Shaping a minibinder for the small subunit of nitrite reductase

The binder covers a patch of beta strands on the small subunit of nitrite reductase (NADH) from Actinomycetes. This surface is rich in alanine, valine and leucine, with arginines and glutamines nearby.

The target sequence is: MTAVTDPTTTGPSTPESTVTAPATEQTATTATTATAGTAVCRLDALVPERGVAALLTRADGTTVQVALFRLLDDTVRAVQQLDPYSGAHVISRGIVGTRNGVPTVAGPVYKQVFDLATGRCLDTGGKSPKAGLGDDLTTYPVEVRDGVVHVGPA

The starting 70-residue binder is: GIKVEYDDKEDNPKLYVYDENGKLLLQVDNYKEYAKQGMIYSVGNYLISLKSDGKVEVYDLEKDKYLEVN

All structures and outcomes here are computed, and none is measured in an experiment. Each step mutates the template, meaning the best binder so far, and its mutations carry forward only if the variant ranks higher.

Q: Binder Ile40 rests against target Val40, Cys41, Val52 and Ala54, and forms backbone hydrogen bonds with Ala53 and Leu55. What does I40D do?

A: Predicted binding is sharply reduced, and no reliable bound arrangement emerges. Burying a charge in this nonpolar patch is probably too costly.

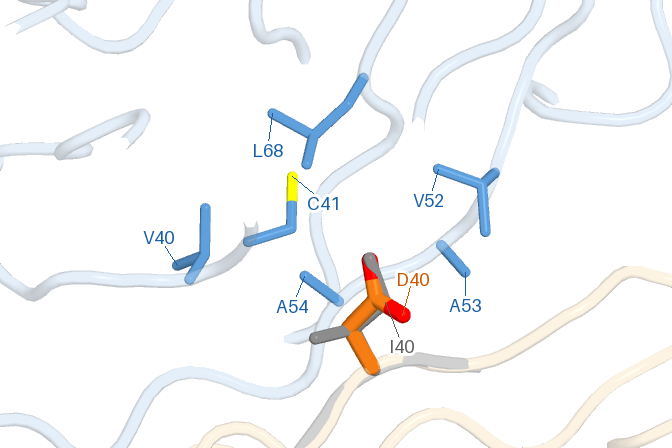
I40D near target Val40, Cys41, Val52 and Ala54, with the old side chain gray, the new one orange and target residues blue. The close-ups each come from a single predicted structure, whose polar contacts are dashed; the text follows the consensus of the predictions, so the two can differ.

Q: Binder Gly38 bonds to the backbone of target Ala53, while Met39 lies against Ala53 and Ala54. How does G38I with M39T fare?

A: It ranks lower. Ile38 keeps the bond and reaches target Val52, but Thr39 only grazes Ala53 and Leu55. Lost methionine packing may matter, though neither mutation is tested alone.

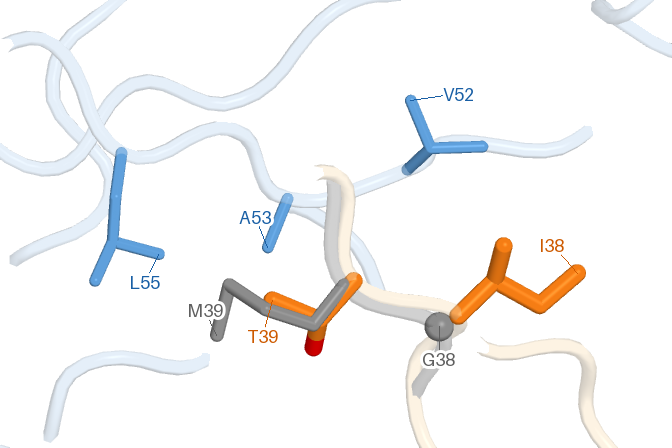
G38I and M39T beside target Val52, Ala53 and Leu55.

Q: What about G38N at the same loop glycine, plus L61I at a loop leucine touching target Ala39 and Val148?

A: The predicted effect is negative. Asn38 meets target Val52 but loses the backbone bond, and Ile61 keeps only a faint contact with Ala39. Either could be responsible.

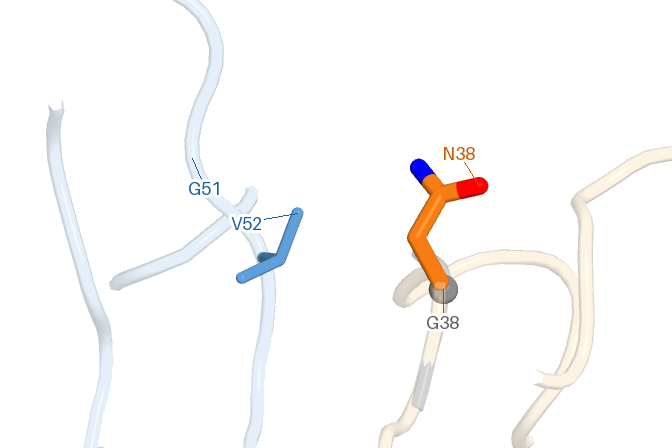
G38N beside target Gly51 and Val52.

Q: Gln37, in the binder's helix, hydrogen-bonds to target Gln81 and leans on Arg93. What follows from Q37E?

A: The variant ranks far lower. Glu37 still touches Arg93 but forms no salt bridge, and the bonds to Gln81 and from Gly38 to Ala53 disappear. The site may prefer a neutral side chain that can donate a hydrogen bond.

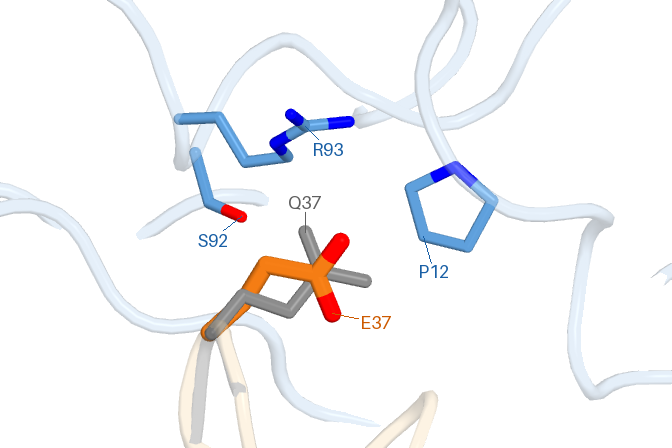
Q37E near target Ser92 and Arg93.

Q: What happens when M39W enlarges the strand residue lying on target Ala53 and Ala54?

A: A weaker binder is expected. Trp39 adds target Leu55 and Gln65, but the binder shifts and its Ile40 loses target Val40. The bulky ring may unseat its neighbor.

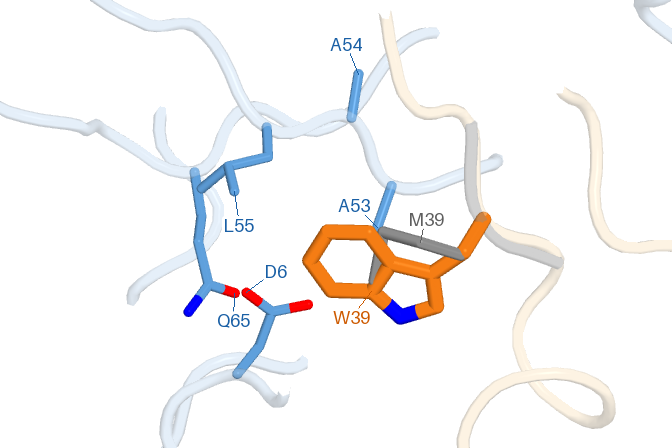
M39W with target Ala53, Ala54, Leu55 and Gln65.

Q: Tyr34, in the binder's helix, only brushes target Gln65. How does Y34K compare?

A: Predicted binding is reduced. Lys34 forms a salt bridge with target Asp6 and bonds to the Thr8 backbone, while Met39 loses Ala54. Contacts with the target's probably flexible N-terminal stretch may be poor compensation.

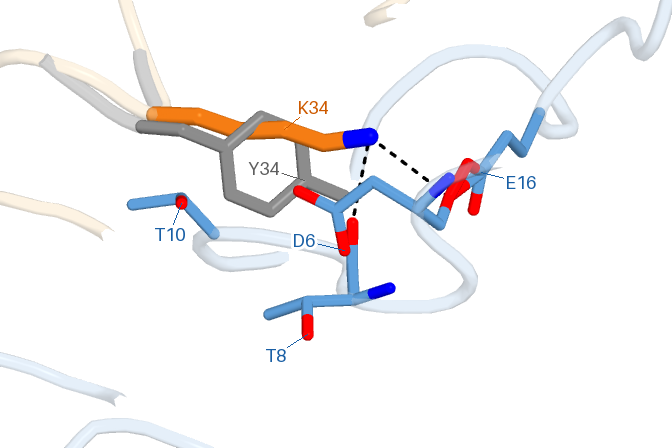
Y34K near target Asp6 and Thr8.

Q: Binder Gly22 sits in a loop without steady target contact, while Tyr59 lies against target Arg42 and hydrogen-bonds to it. What do G22D and Y59F do?

A: Predicted binding is essentially unchanged, so the template stays. Asp22 makes no lasting contact and Phe59 keeps the packing without the bond, suggesting that the ring matters more than the hydroxyl.

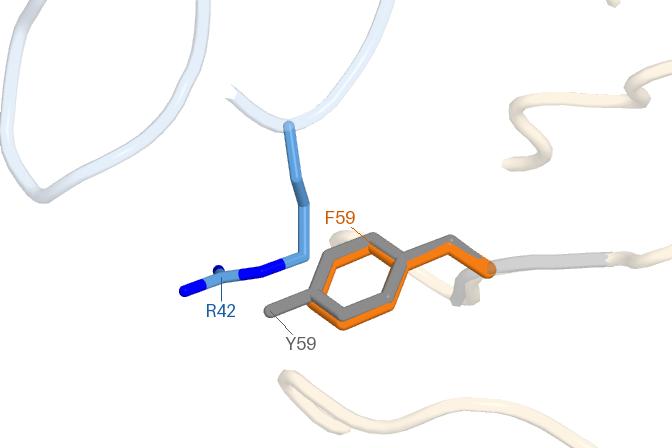
Y59F beside target Arg42.

Q: Binder Tyr41, on the strand that pairs with the target, rests on Leu55. What is the effect of Y41F?

A: The variant ranks higher and becomes the template. Phe41 stays on Leu55, and the binder shifts so that Met39 also reaches target Leu55 and Gln65, although Gly38 loses its backbone bond. A ring without a hydroxyl may suit this nonpolar spot better.

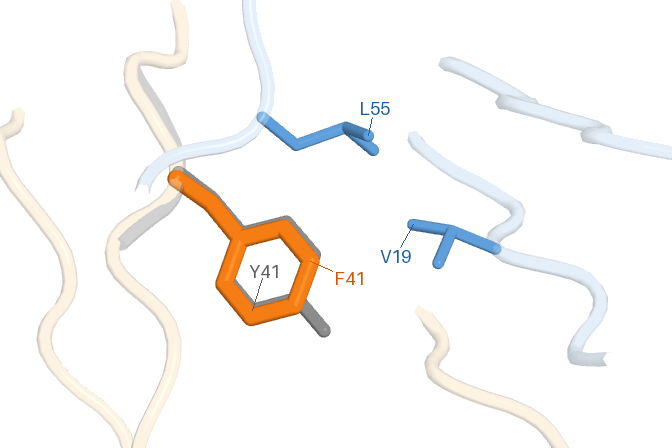
Y41F with target Val19 and Leu55.

Q: What about N45M, at a binder loop position with no steady target contact?

A: It ranks lower. Met45 skims target Ala31, and binder Glu33 meets target Pro7. These contacts do not explain the decline.

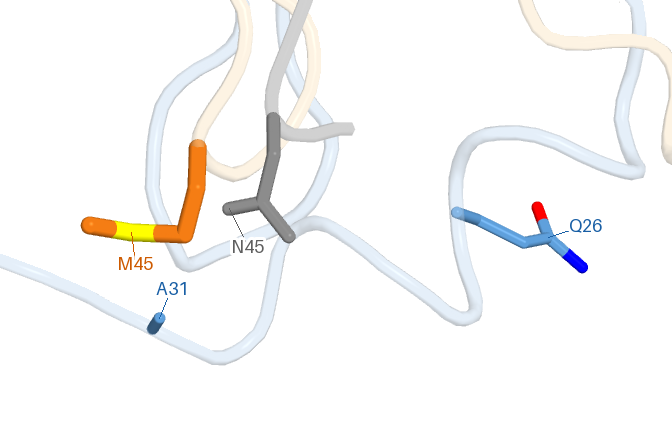
N45M near target Gln26 and Ala31.

Q: How does Y34Q fare, replacing the helix tyrosine that grazes target Gln65?

A: The predicted effect is strongly negative. Gln34 touches target Ser17, Gln37 trades a bond to the target's His89 backbone for one to Arg93, and Met39 again loses Ala54. The tyrosine may help position nearby binder residues.

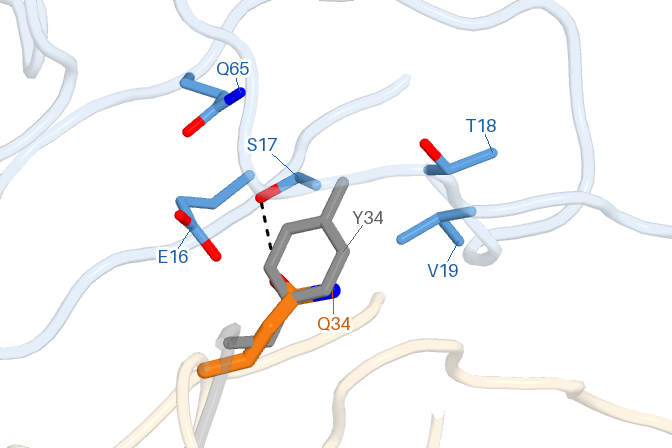
Y34Q near target Ser17 and Gln65.

Q: Binder Leu25 has no steady target partner, while Gln37 bonds to the His89 backbone and touches Arg93. What comes of L25Q with Q37E?

A: A much weaker binder is expected. Gln25 brushes target Ala21 and Pro22, Glu37 loses the His89 bond, and Met39 leaves Gln65. This fits the earlier Q37E result, though L25Q may contribute.

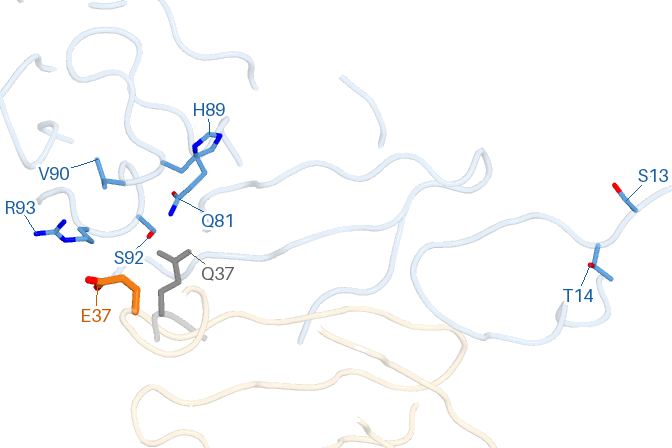
Q37E among target Gln81, His89 and Arg93.

Q: Gln27 and Asp29, on the binder's third strand, make no lasting target contact. What do Q27S and D29Y do?

A: Together they rank far lower. Neither new residue engages the target, yet the binder shifts and Met39 loses Gln65. The contacts explain little, and an effect on the binder's fold is possible.

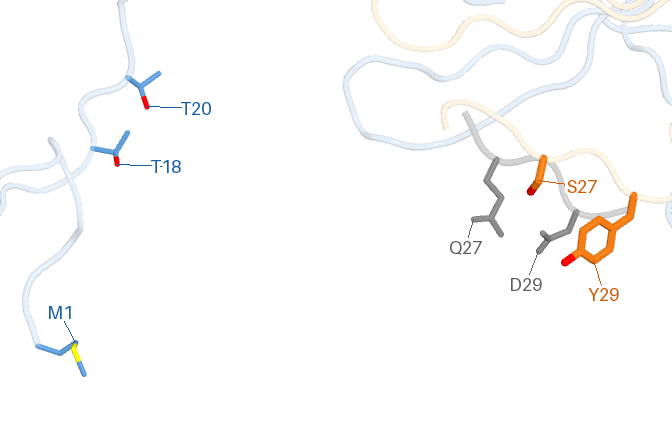
Q27S and D29Y with target Met1, Thr18 and Thr20.

Q: Binder Leu26 has no steady target contact, and Ser42, on the pairing strand, bonds to the backbone of target Ala39. What happens with L26S and S42P?

A: Predicted binding is greatly improved, and both mutations join the template. Pro42 settles against target Thr38 in place of the serine's bond, while Ser26 finds no partner. Gln37 loses its His89 bond and Ile40 loses Cys41. Proline may stiffen the backbone in a useful shape, but the credit belongs to the pair.

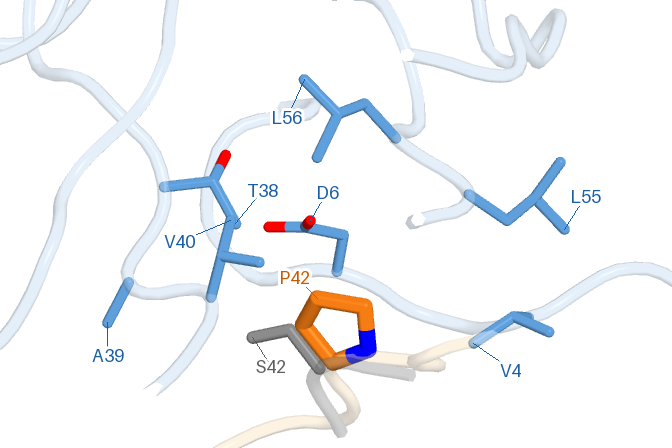
S42P beside target Thr38, Ala39 and Val40.

Q: Binder Phe41 lies on target Leu55. How does F41L compare?

A: It ranks far lower, although Leu41 still touches Leu55 and the His89 and Cys41 contacts return. The contacts give no clear cause, but a broad aromatic ring may cover this spot better.

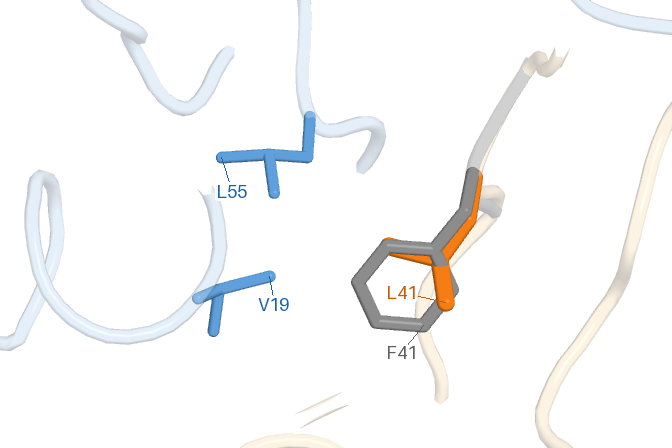
F41L with target Val19 and Leu55.

Q: Binder Val28 has no steady target partner, while Met39 spans Ala53, Ala54, Leu55 and Gln65. What about V28Y with M39W?

A: Predicted binding is greatly reduced. Tyr28 reaches target Val4 and Trp39 adds Pro7, but binder Asp64 loses its salt bridge to target Arg42. Tryptophan may again displace the binder, though V28Y could share the blame.

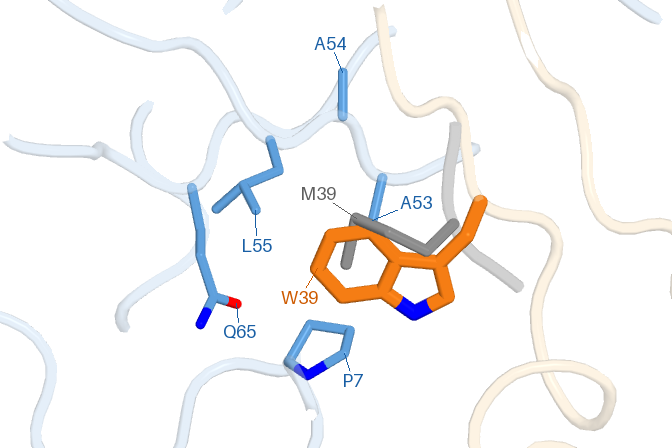
M39W with target Pro7, Ala53, Ala54, Leu55 and Gln65.

Q: Binder Gln37 now hydrogen-bonds to target Arg93, and Leu47, on the fifth strand, covers target Ala39, Val40 and Cys41. What follows from Q37W and L47M?

A: The predicted effect is negative. Met47 keeps the same partners, while Trp37 lies against Arg93 without the bond. That loss is a plausible cause, but it is not isolated.

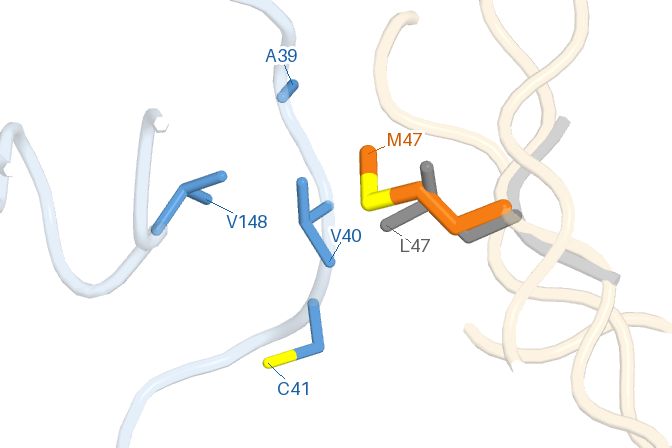
L47M beside target Ala39, Val40, Cys41 and Val148.

Q: What if L47I changes that same leucine over Ala39, Val40 and Cys41, while Q27T alters a position without steady target contact?

A: The variant ranks about the same, and the template is kept. Ile47 covers the same residues and Thr27 remains unengaged, so the patch appears to accept either branched hydrophobic side chain.

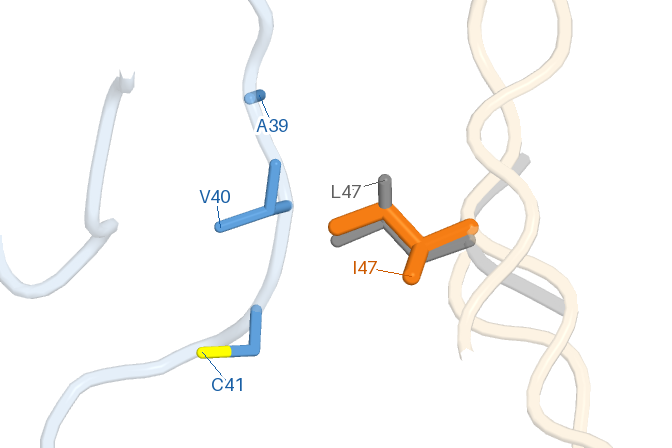
L47I beside target Ala39, Val40 and Cys41.

Q: What does Y34S do to the helix position where tyrosine lightly touches target Gln65?

A: The variant is expected to be a far weaker binder, even though Ser34 hydrogen-bonds to target Gln65 and Gln81. Lysine, glutamine and serine all fall short here, suggesting that the ring supports the binder's own structure.

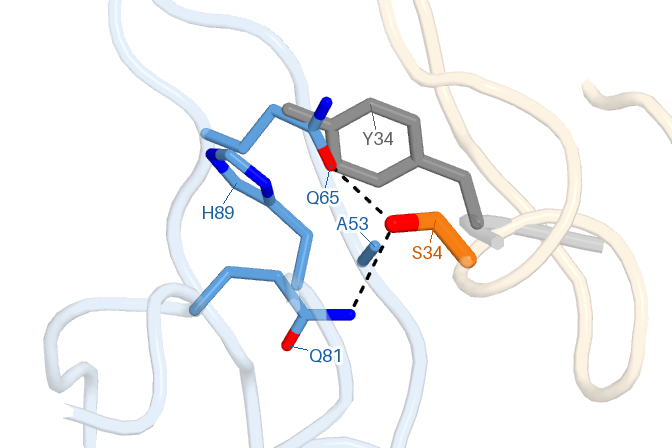
Y34S near target Gln65 and Gln81.

The best design carries L26S, Y41F and S42P, and ranks far above the start with a confidently predicted interface. Its sequence is: GIKVEYDDKEDNPKLYVYDENGKLLSQVDNYKEYAKQGMIFPVGNYLISLKSDGKVEVYDLEKDKYLEVN

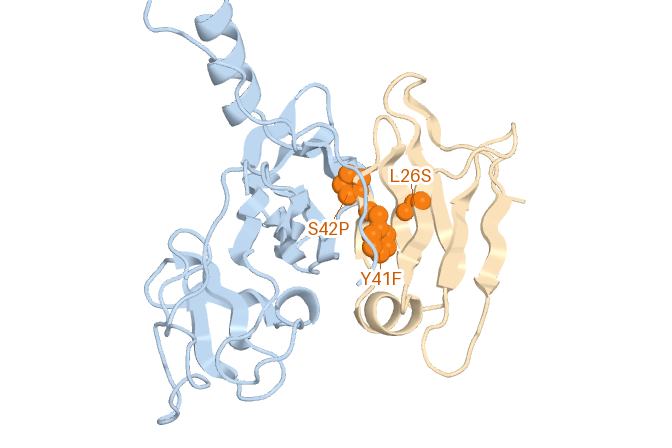
The whole complex, with the target pale blue, the binder pale orange and the side chains changed by L26S, Y41F and S42P as orange spheres.

The predictions favor a nonpolar binder strand paired with the backbone of target Ala53 and Leu55. Ile40 anchors it on target Val40 and Ala54, flanked by flexible Met39 and aromatic Phe41. Pro42 against target Thr38 is favored in combination with Ser26.

Around that strand, the predictions favor leucine or isoleucine at binder position 47, Leu61 against target Ala39 and Val148, and neutral Gln37 beside target Arg93. Binder Tyr59, Tyr66 and Asp64 surround target Arg42 with rings and a negative charge, and phenylalanine appears tolerated at 59.

The changes to avoid are a negative charge at binder position 37 or 40, tryptophan at 39, leucine at 41, and polar, nonaromatic replacements for Tyr34. Extra contacts with the target's N-terminal stretch are no sign of better predicted binding.